# Reading a nanobody's interface with TPD1 protein homolog 1-like

The starting design is a 118-residue nanobody (VHH) set against TPD1 protein homolog 1-like, from Pentapetalae. All structures and binding outcomes here come from computation, not experiment.

Target sequence, possibly a single domain: MNRIGGECSKDDVAIYQGPTEPLPDGVPTYTVQILNVCASDCSISDIHVSCGWFSSARLVNPSVFRRIYYDDCLVNDGNALGPGDGISFQYANSFPYPLSVSAVSC

Starting design: QVQLVESGGGLVQPGGSLRLSCVASGFISSDSFLNWFRQAPGKEREFVAGVSWELDVTYYADSVKGRFTVSRDDAKNTVYLQMNSLKPEDTGVYYCKRSLLNSGDPLWGQGTQVTVSS

Predicted starting complex, target first:
Amino acid sequence: MNRIGGECSKDDVAIYQGPTEPLPDGVPTYTVQILNVCASDCSISDIHVSCGWFSSARLVNPSVFRRIYYDDCLVNDGNALGPGDGISFQYANSFPYPLSVSAVSC
Amino acid sequence: QVQLVESGGGLVQPGGSLRLSCVASGFISSDSFLNWFRQAPGKEREFVAGVSWELDVTYYADSVKGRFTVSRDDAKNTVYLQMNSLKPEDTGVYYCKRSLLNSGDPLWGQGTQVTVSS
Repeated sequence: MNRIGGECSKDDVAIYQGPTEPLPDGVPTYTVQILNVCASDCSISDIHVSCGWFSSARLVNPSVFRRIYYDDCLVNDGNALGPGDGISFQYANSFPYPLSVSAVSC
Repeated sequence: QVQLVESGGGLVQPGGSLRLSCVASGFISSDSFLNWFRQAPGKEREFVAGVSWELDVTYYADSVKGRFTVSRDDAKNTVYLQMNSLKPEDTGVYYCKRSLLNSGDPLWGQGTQVTVSS
């Protein structure tokens, strides 16, 4: 699919997730980074992530990442990310959630 | 204040390689992202690649995946950009940028010129 100049798509938002040091009681933790990797100077807002029943034994700053409905998590409180900018947070759960970008606004 | 200084740019033939360095003069906190951008003449600055200090995760724009590699050396407060299989469209001034969580003060270096030409 060809892009129209100046538009962005959900493929311009990258999600990285990896394990980090567990909580003292042994509950696994994962760090997530969500980035705008658009090469063509696009600002991307209203980023939504498919996140299932996302929950964390460790508080995640809700302005950074929060579940607003089943399988719908909001990134950066809907605020725009410029190219190369992003958010990072940690969550604690017995398994890593599969996270994928579901919607963006340009 | 933290300052970023890029180096390692130069003239290289297509298919060649260069390694850029971004040295921070102060402490890089764990909530830092260190990103490489580039700007060709007459074009907007564009994201190239970067690293999350907290995760030690590298990430790349599609146009450079498989050709460029980001790495870091904590002891030297340095981020590297290894550029392989260079193409003329990679020509530009390469900038290092530090960003912090919650849109802290972004910090830019002065840039280093990369020219890919026969």

Numbering is sequential along each chain, not by an antibody scheme.

The nanobody lies across the target's strands and neighboring loops. In CDR1, Phe33 rests on target Gln33 and Gly86, and Asn35 hydrogen-bonds to the backbone of target Gly84. In CDR2, Ser52 and Glu54 hydrogen-bond to target Gln33 and Gln90, while Leu55, Val57 and Tyr59 together cover target Tyr16, Thr31, Gln33 and Leu35. In CDR3, Lys97 forms a salt bridge with target Asp85, and Leu101 meets target Ile87 and Ser88. Framework residues Phe37 and Phe47 add contacts with target Val37, Pro83 and Gly84.

Each design is made from, and compared with, the best so far, called the working design.

## Design 1

Q: Is the variant with Ser52Tyr and Leu55Ala predicted to be a stronger binder?

A: No, a far weaker one. In CDR2, Ser52 hydrogen-bonds to target Gln33, and Leu55 lies against target Thr31 and Gln33. The variant has no reliable placement on the target. Tyrosine may crowd the interface and alanine may leave a gap, but their effects cannot be separated. Both are dropped.

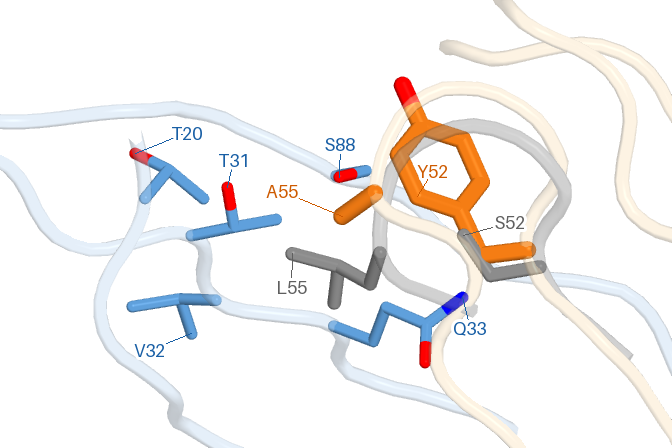
Ser52Tyr and Leu55Ala near target Thr31 and Gln33, with old side chains gray, new ones orange and target residues blue. Dashes in these pictures mark polar contacts in a single prediction; the text follows the consensus of the predictions, so the two can differ.

## Design 2

Q: What is the expected binding outcome of Glu54Gln?

A: Probably unchanged binding. This CDR2 side chain trades a hydrogen bond with target Gln90 for one with target Ser88. Glutamine keeps glutamate's length and polarity, so the negative charge appears dispensable. The working design keeps Glu54.

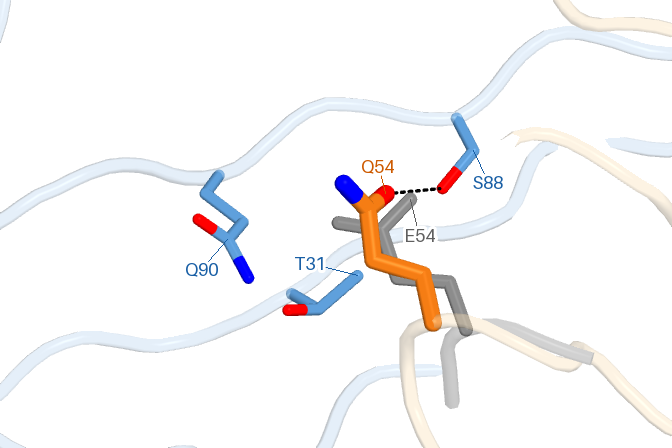
Glu54Gln with target Thr31, Ser88 and Gln90.

## Design 3

Q: True or false: with Ser52Glu, the predicted binding falls below the working design's.

A: True, it binds less well in the model. The variant's position is uncertain, so its contacts cannot be read. Glutamate can hydrogen-bond, but it may be too long, or too costly to shield from water, where serine meets target Gln33. Ser52 stays.

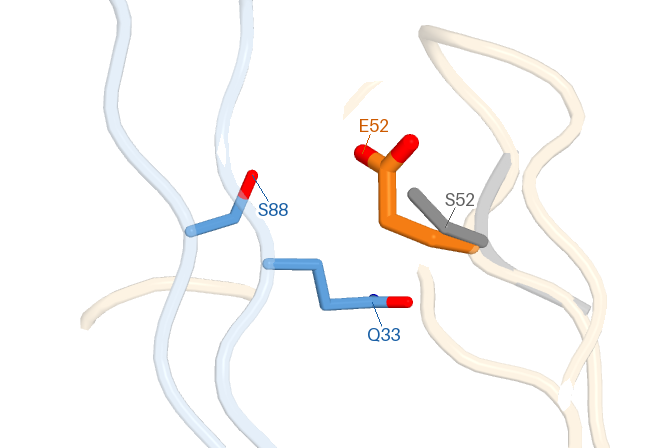
Ser52Glu laid onto the earlier pose, beside target Gln33 and Ser88.

## Design 4

Q: Do Phe33Glu and Glu54Thr together do anything to predicted binding?

A: Yes, they weaken it greatly, and no dependable pose emerges. The pair removes the CDR1 ring lying on target Gln33 and Gly86 and shortens the side chain that reaches target Gln90. A charge in the ring's place could be costly, though neither change is isolated. Neither is kept.

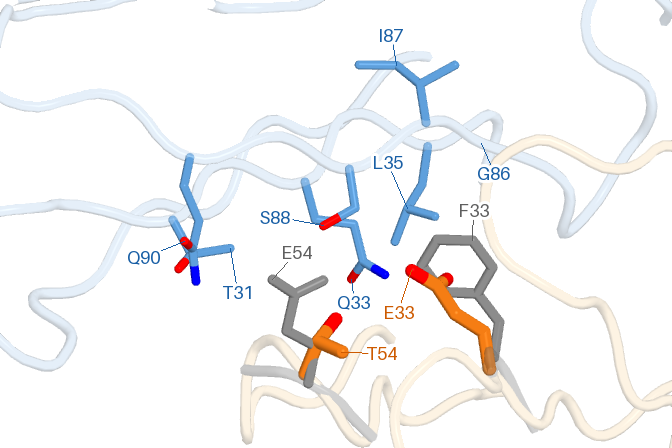
Phe33Glu and Glu54Thr laid onto the earlier pose, near target Gln33, Gly86 and Gln90.

## Design 5

Q: Does the model make the Ser52Glu and Leu55Met variant a stronger binder?

A: No, it is a weaker one, again without a trustworthy placement. Methionine preserves a nonpolar side chain at the spot facing target Thr31 and Gln33, but does not rescue Ser52Glu. Since that change is unfavorable alone, little can be concluded about methionine. Both are set aside.

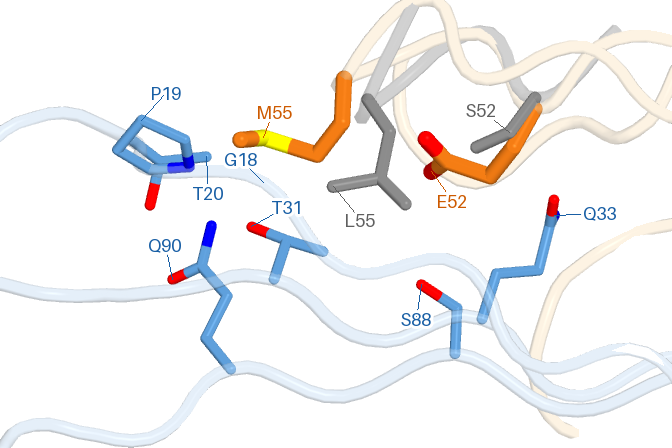
Ser52Glu and Leu55Met laid onto the earlier pose, near target Thr20, Thr31 and Gln33.

## Design 6

Q: What is the expected outcome of Phe33Trp with Ser52Tyr?

A: Probably diminished binding. Both original residues touch target Gln33, and both replacements are larger. Crowding around that glutamine is a reasonable guess, but the pose is too uncertain to confirm it. The working design is unchanged.

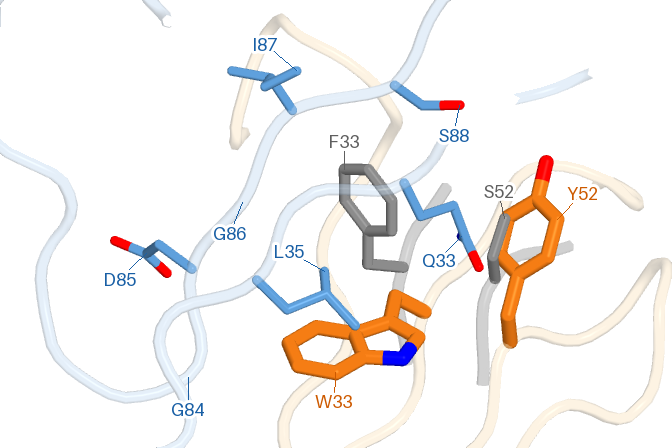
Phe33Trp and Ser52Tyr around target Gln33, Leu35 and Gly86.

## Design 7

Q: True or false: Ser52Arg leaves the nanobody with poorer predicted binding.

A: True, much poorer, with no settled pose. Serine's hydrogen bond to target Gln33 has no clear successor. Both a positive and a negative replacement fare badly, suggesting that size, or the burial of any charge, matters more than the sign. Ser52 remains.

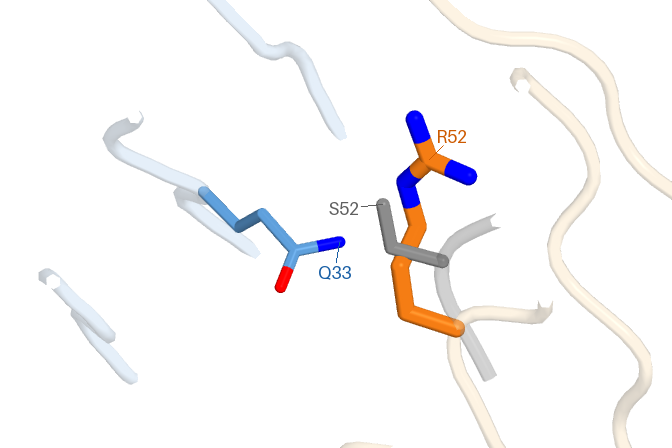
Ser52Arg beside target Gln33.

## Design 8

Q: Does Leu55His affect modelled binding at all?

A: Yes, it weakens it, and the variant cannot be placed with confidence. Leucine offers a branched, nonpolar surface to target Thr31 and Gln33, which a flat, polar histidine may match poorly. Leu55 is retained.

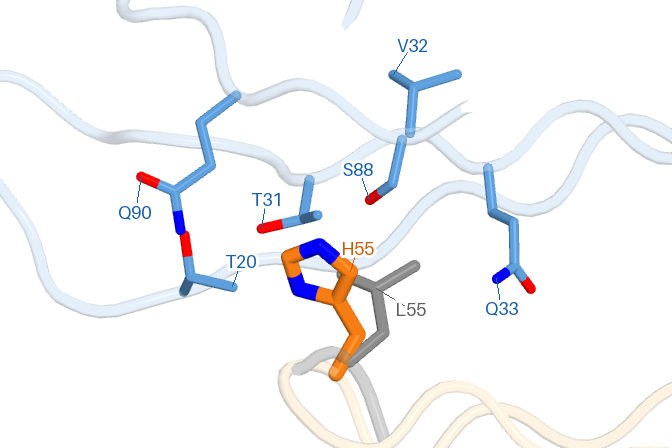
Leu55His laid onto the earlier pose, near target Thr31 and Gln33.

## Design 9

Q: Is the Pro106Ile variant predicted to bind more strongly?

A: Yes, more strongly. Neither residue at this CDR3 position makes lasting contact with the target. Elsewhere, Glu54 gains a hydrogen bond to target Thr31 and Leu55 reaches target Gln17 and Gly18, while Leu101 loses target Ile87. Removing proline's backbone restraint may let the nanobody settle differently, though the contacts do not show how. Pro106Ile enters the working design.

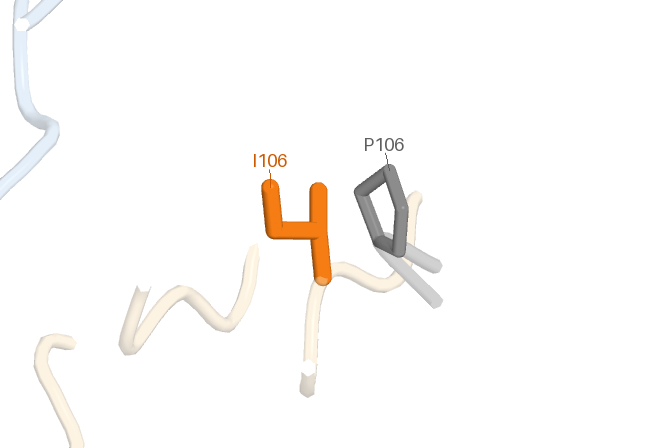
Pro106Ile, with no target residue close enough to draw.

## Design 10

Q: What binding outcome is expected from Gly104Ser?

A: Probably reduced binding. This CDR3 position has no persistent target contact before or after, yet the pose shifts. Leu101 loses its contact with target Asp85 and its backbone hydrogen bond to target Gly86, and Asn102 loses a hydrogen bond to the backbone of target Ser88. The effect seems indirect, perhaps through loop shape. Gly104 stays.

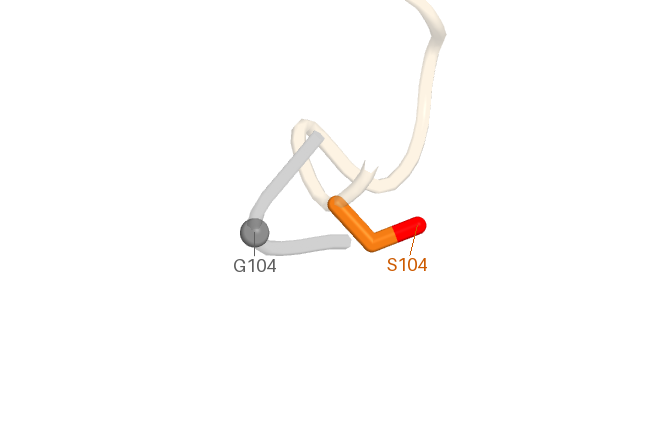
Gly104Ser, with no target residue within drawing range.

## Design 11

Q: True or false: with Phe33Leu, the nanobody is predicted to bind less well than the working design.

A: False; the prediction is far better. In the working design, Phe33 touches target Gln33, Leu35, Gly86 and Ile87, whereas leucine touches target Leu35 and Asp85. Leu101 now reaches target Gln33 and Gly86, and Phe47 gains target Cys38. Leu55 gives up target Gln17 and Gly18, and Leu101 leaves target Asp85. The smaller side chain plausibly makes room for CDR3 while keeping a hydrophobic contact. Phe33Leu is carried forward.

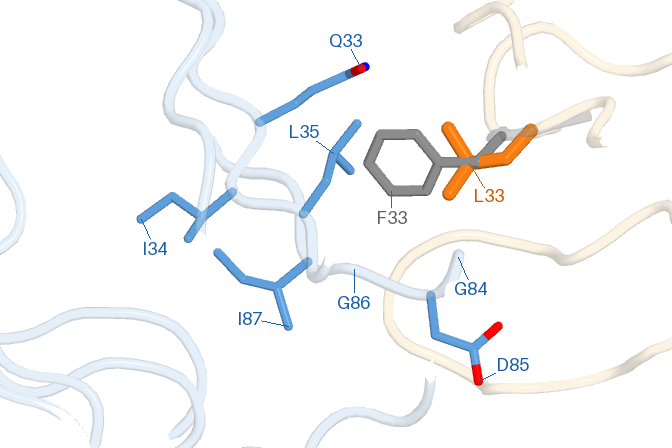
Phe33Leu with target Gln33, Leu35, Asp85 and Gly86.

## Design 12

Q: Does Asn35Lys make any difference to computed binding?

A: Yes, it weakens it sharply. Like asparagine, this CDR1 lysine hydrogen-bonds to the backbone of target Gly84. It also presses against that residue and forms a salt bridge with target Asp85, while Tyr59 gains contacts with target Gly84. These additions do not explain the loss. One possibility is the cost of confining another positive charge near target Asp85, which already pairs with Lys97. Asn35 is kept.

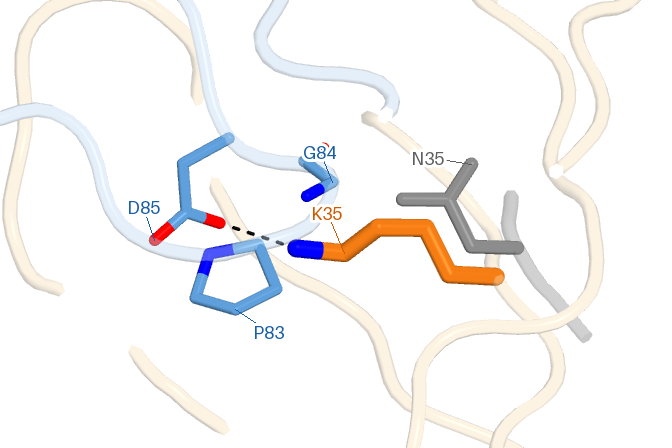
Asn35Lys with target Pro83, Gly84 and Asp85.

## Design 13

Q: Is the Leu55Glu variant a stronger binder in the model?

A: No, it is much weaker and lacks a reliable pose. Leu55 covers target Tyr16, Thr31 and Gln33, none of which offers a positive charge to balance glutamate. Together with the histidine result, this suggests that the spot prefers a nonpolar side chain. Leu55 stays.

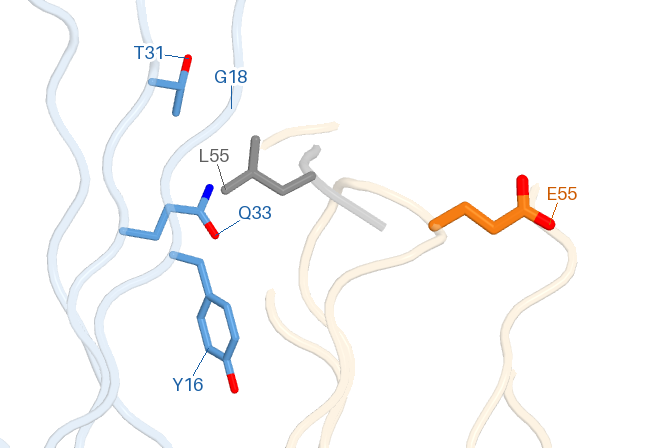
Leu55Glu laid onto the earlier pose, near target Tyr16, Thr31 and Gln33.

## Design 14

Q: What is the expected outcome of Ser29Pro with Gly104Asp?

A: Probably about the same binding. Neither the CDR1 nor the CDR3 position holds a target contact, before or after. Position 104 therefore need not always be glycine, although the accompanying change and the newer working design prevent a clean comparison with Gly104Ser. Neither change is adopted.

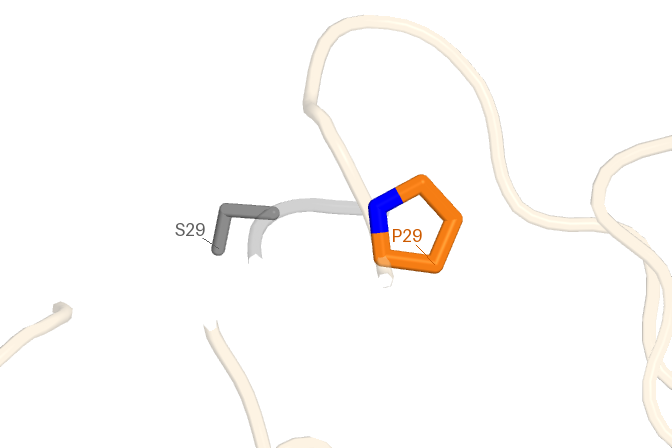
Ser29Pro, with no target residue near enough to show.

## Design 15

Q: True or false: Leu33Asn with Tyr59Val lowers predicted binding.

A: True, by a wide margin. Asn33 still touches target Leu35 and adds a hydrogen bond to target Gln33, but loses target Asp85. In CDR2, Val59 keeps only target Tyr16, whereas tyrosine also covers target Leu35 and Val37. The pose shifts: Asn35 trades target Gly84 for Tyr16, and Phe37 moves from target Pro83 to Val37 and Ala39. Reduced hydrophobic coverage may be responsible, through either change or both. The pair is discarded.

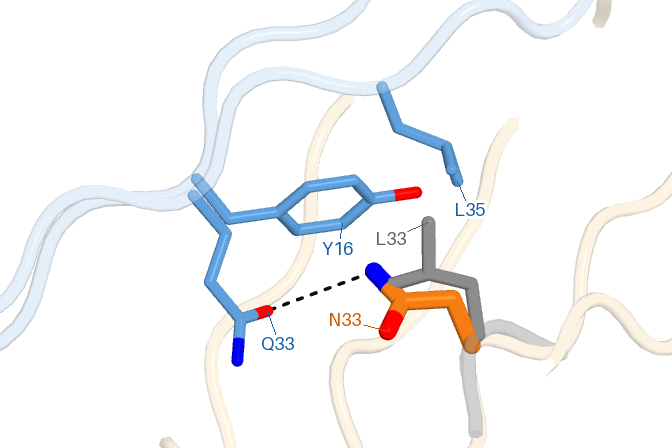
Leu33Asn near target Tyr16, Gln33 and Leu35, with the old binder laid onto the new pose.

## Design 16

Q: Does Glu54Leu do anything to predicted binding?

A: Not really, it is about neutral. Leucine gives up glutamate's hydrogen bond to target Thr31 but lies against target Thr31 and Gln33. Leu55 gains contact with target Gln17 and a backbone hydrogen bond to target Gln33, and Asn102 hydrogen-bonds to target Ser88. These gains may offset the loss. The working design keeps Glu54.

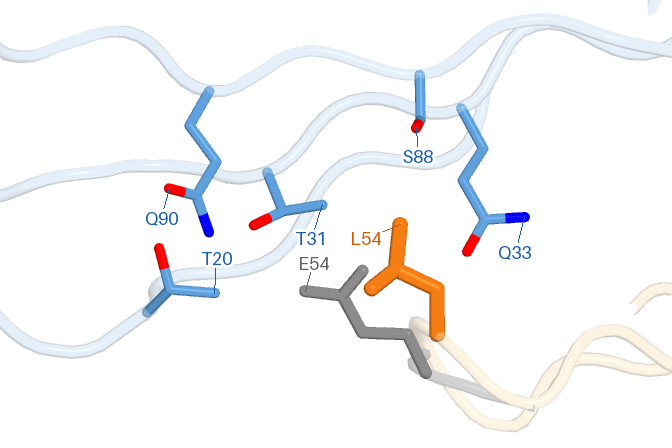
Glu54Leu with target Thr31, Gln33 and Ser88.

## Design 17

Q: Is the variant with Leu34Ile and Leu101Trp predicted to be a stronger binder?

A: Yes, stronger. Position 34 in CDR1 has no steady target contact with either side chain. In CDR3, Trp101 keeps leucine's contacts with target Gln33, Gly86, Ile87 and Ser88 and adds target Leu35. Among other adjustments, Glu46 gains target Ala39, Phe47 takes over target Pro83 from Phe37, and Leu33 leaves target Asp85. The broad ring may suit this strand surface, but Ile34 could contribute indirectly. Both changes join the working design.

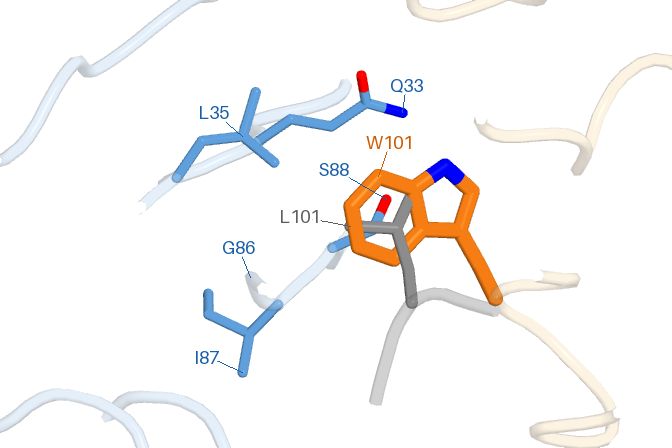
Leu101Trp with target Gln33, Leu35, Gly86, Ile87 and Ser88.

## Design 18

Q: What is the expected binding outcome of Thr58Trp?

A: Probably much diminished binding. Thr58 in CDR2 only grazes target Tyr16, and tryptophan finds no lasting contact. Phe47 loses target Pro83 and Ala61 loses target Ala39, while Phe37 regains target Pro83 and Asn102 forms a backbone hydrogen bond with target Gly86. This mixed exchange does not account for so large a drop, though the bulky ring may disturb CDR2. Thr58 stays.

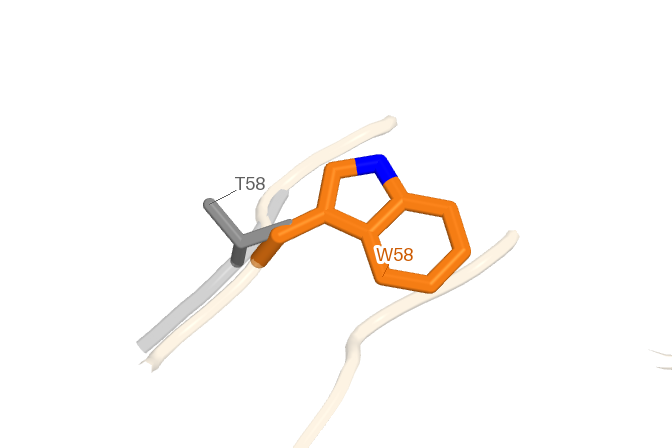
Thr58Trp, with no target residue close enough to appear.

## The best design

Design 17 is the best overall, carrying Phe33Leu, Leu34Ile, Leu101Trp and Pro106Ile. It is predicted to bind far better than the start, and its interface is modelled with confidence.

Final sequence: QVQLVESGGGLVQPGGSLRLSCVASGFISSDSLINWFRQAPGKEREFVAGVSWELDVTYYADSVKGRFTVSRDDAKNTVYLQMNSLKPEDTGVYYCKRSLWNSGDILWGQGTQVTVSS

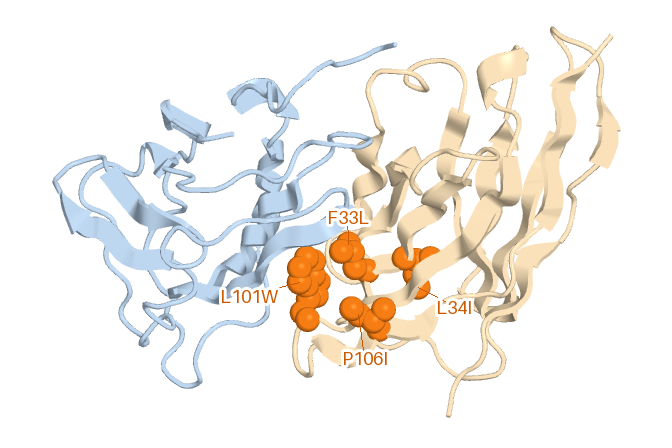
The whole final complex, with the target pale blue, the binder pale orange and side chains that differ from the start as orange spheres.

## What this target wants

The predictions favor nonpolar and aromatic coverage of the target's strands. Binder position 33 does best with leucine against target Leu35. Tryptophan at 101, tested only alongside Ile34, spans target Gln33, Leu35 and Gly86 to Ser88. Leu55, Val57 and Tyr59 cover the area around target Tyr16, and framework Phe47 holds target Val37, Ala39, Pro83 and Gly84.

The favored polar contacts are a small Ser52 at target Gln33, a neutral Asn35 at the target Gly84 backbone, and Lys97 paired with target Asp85, although Lys97 was never varied. Position 54 accepts glutamate, glutamine or leucine. Residues outside the contact area also count, with isoleucine preferred to proline at 106.

The predictions disfavor large or charged side chains at 52, histidine or glutamate at 55, lysine at 35, tryptophan at 58 and serine at 104. They also disfavor making 33 polar while shrinking 59. An added hydrogen bond or salt bridge does not by itself ensure better predicted binding.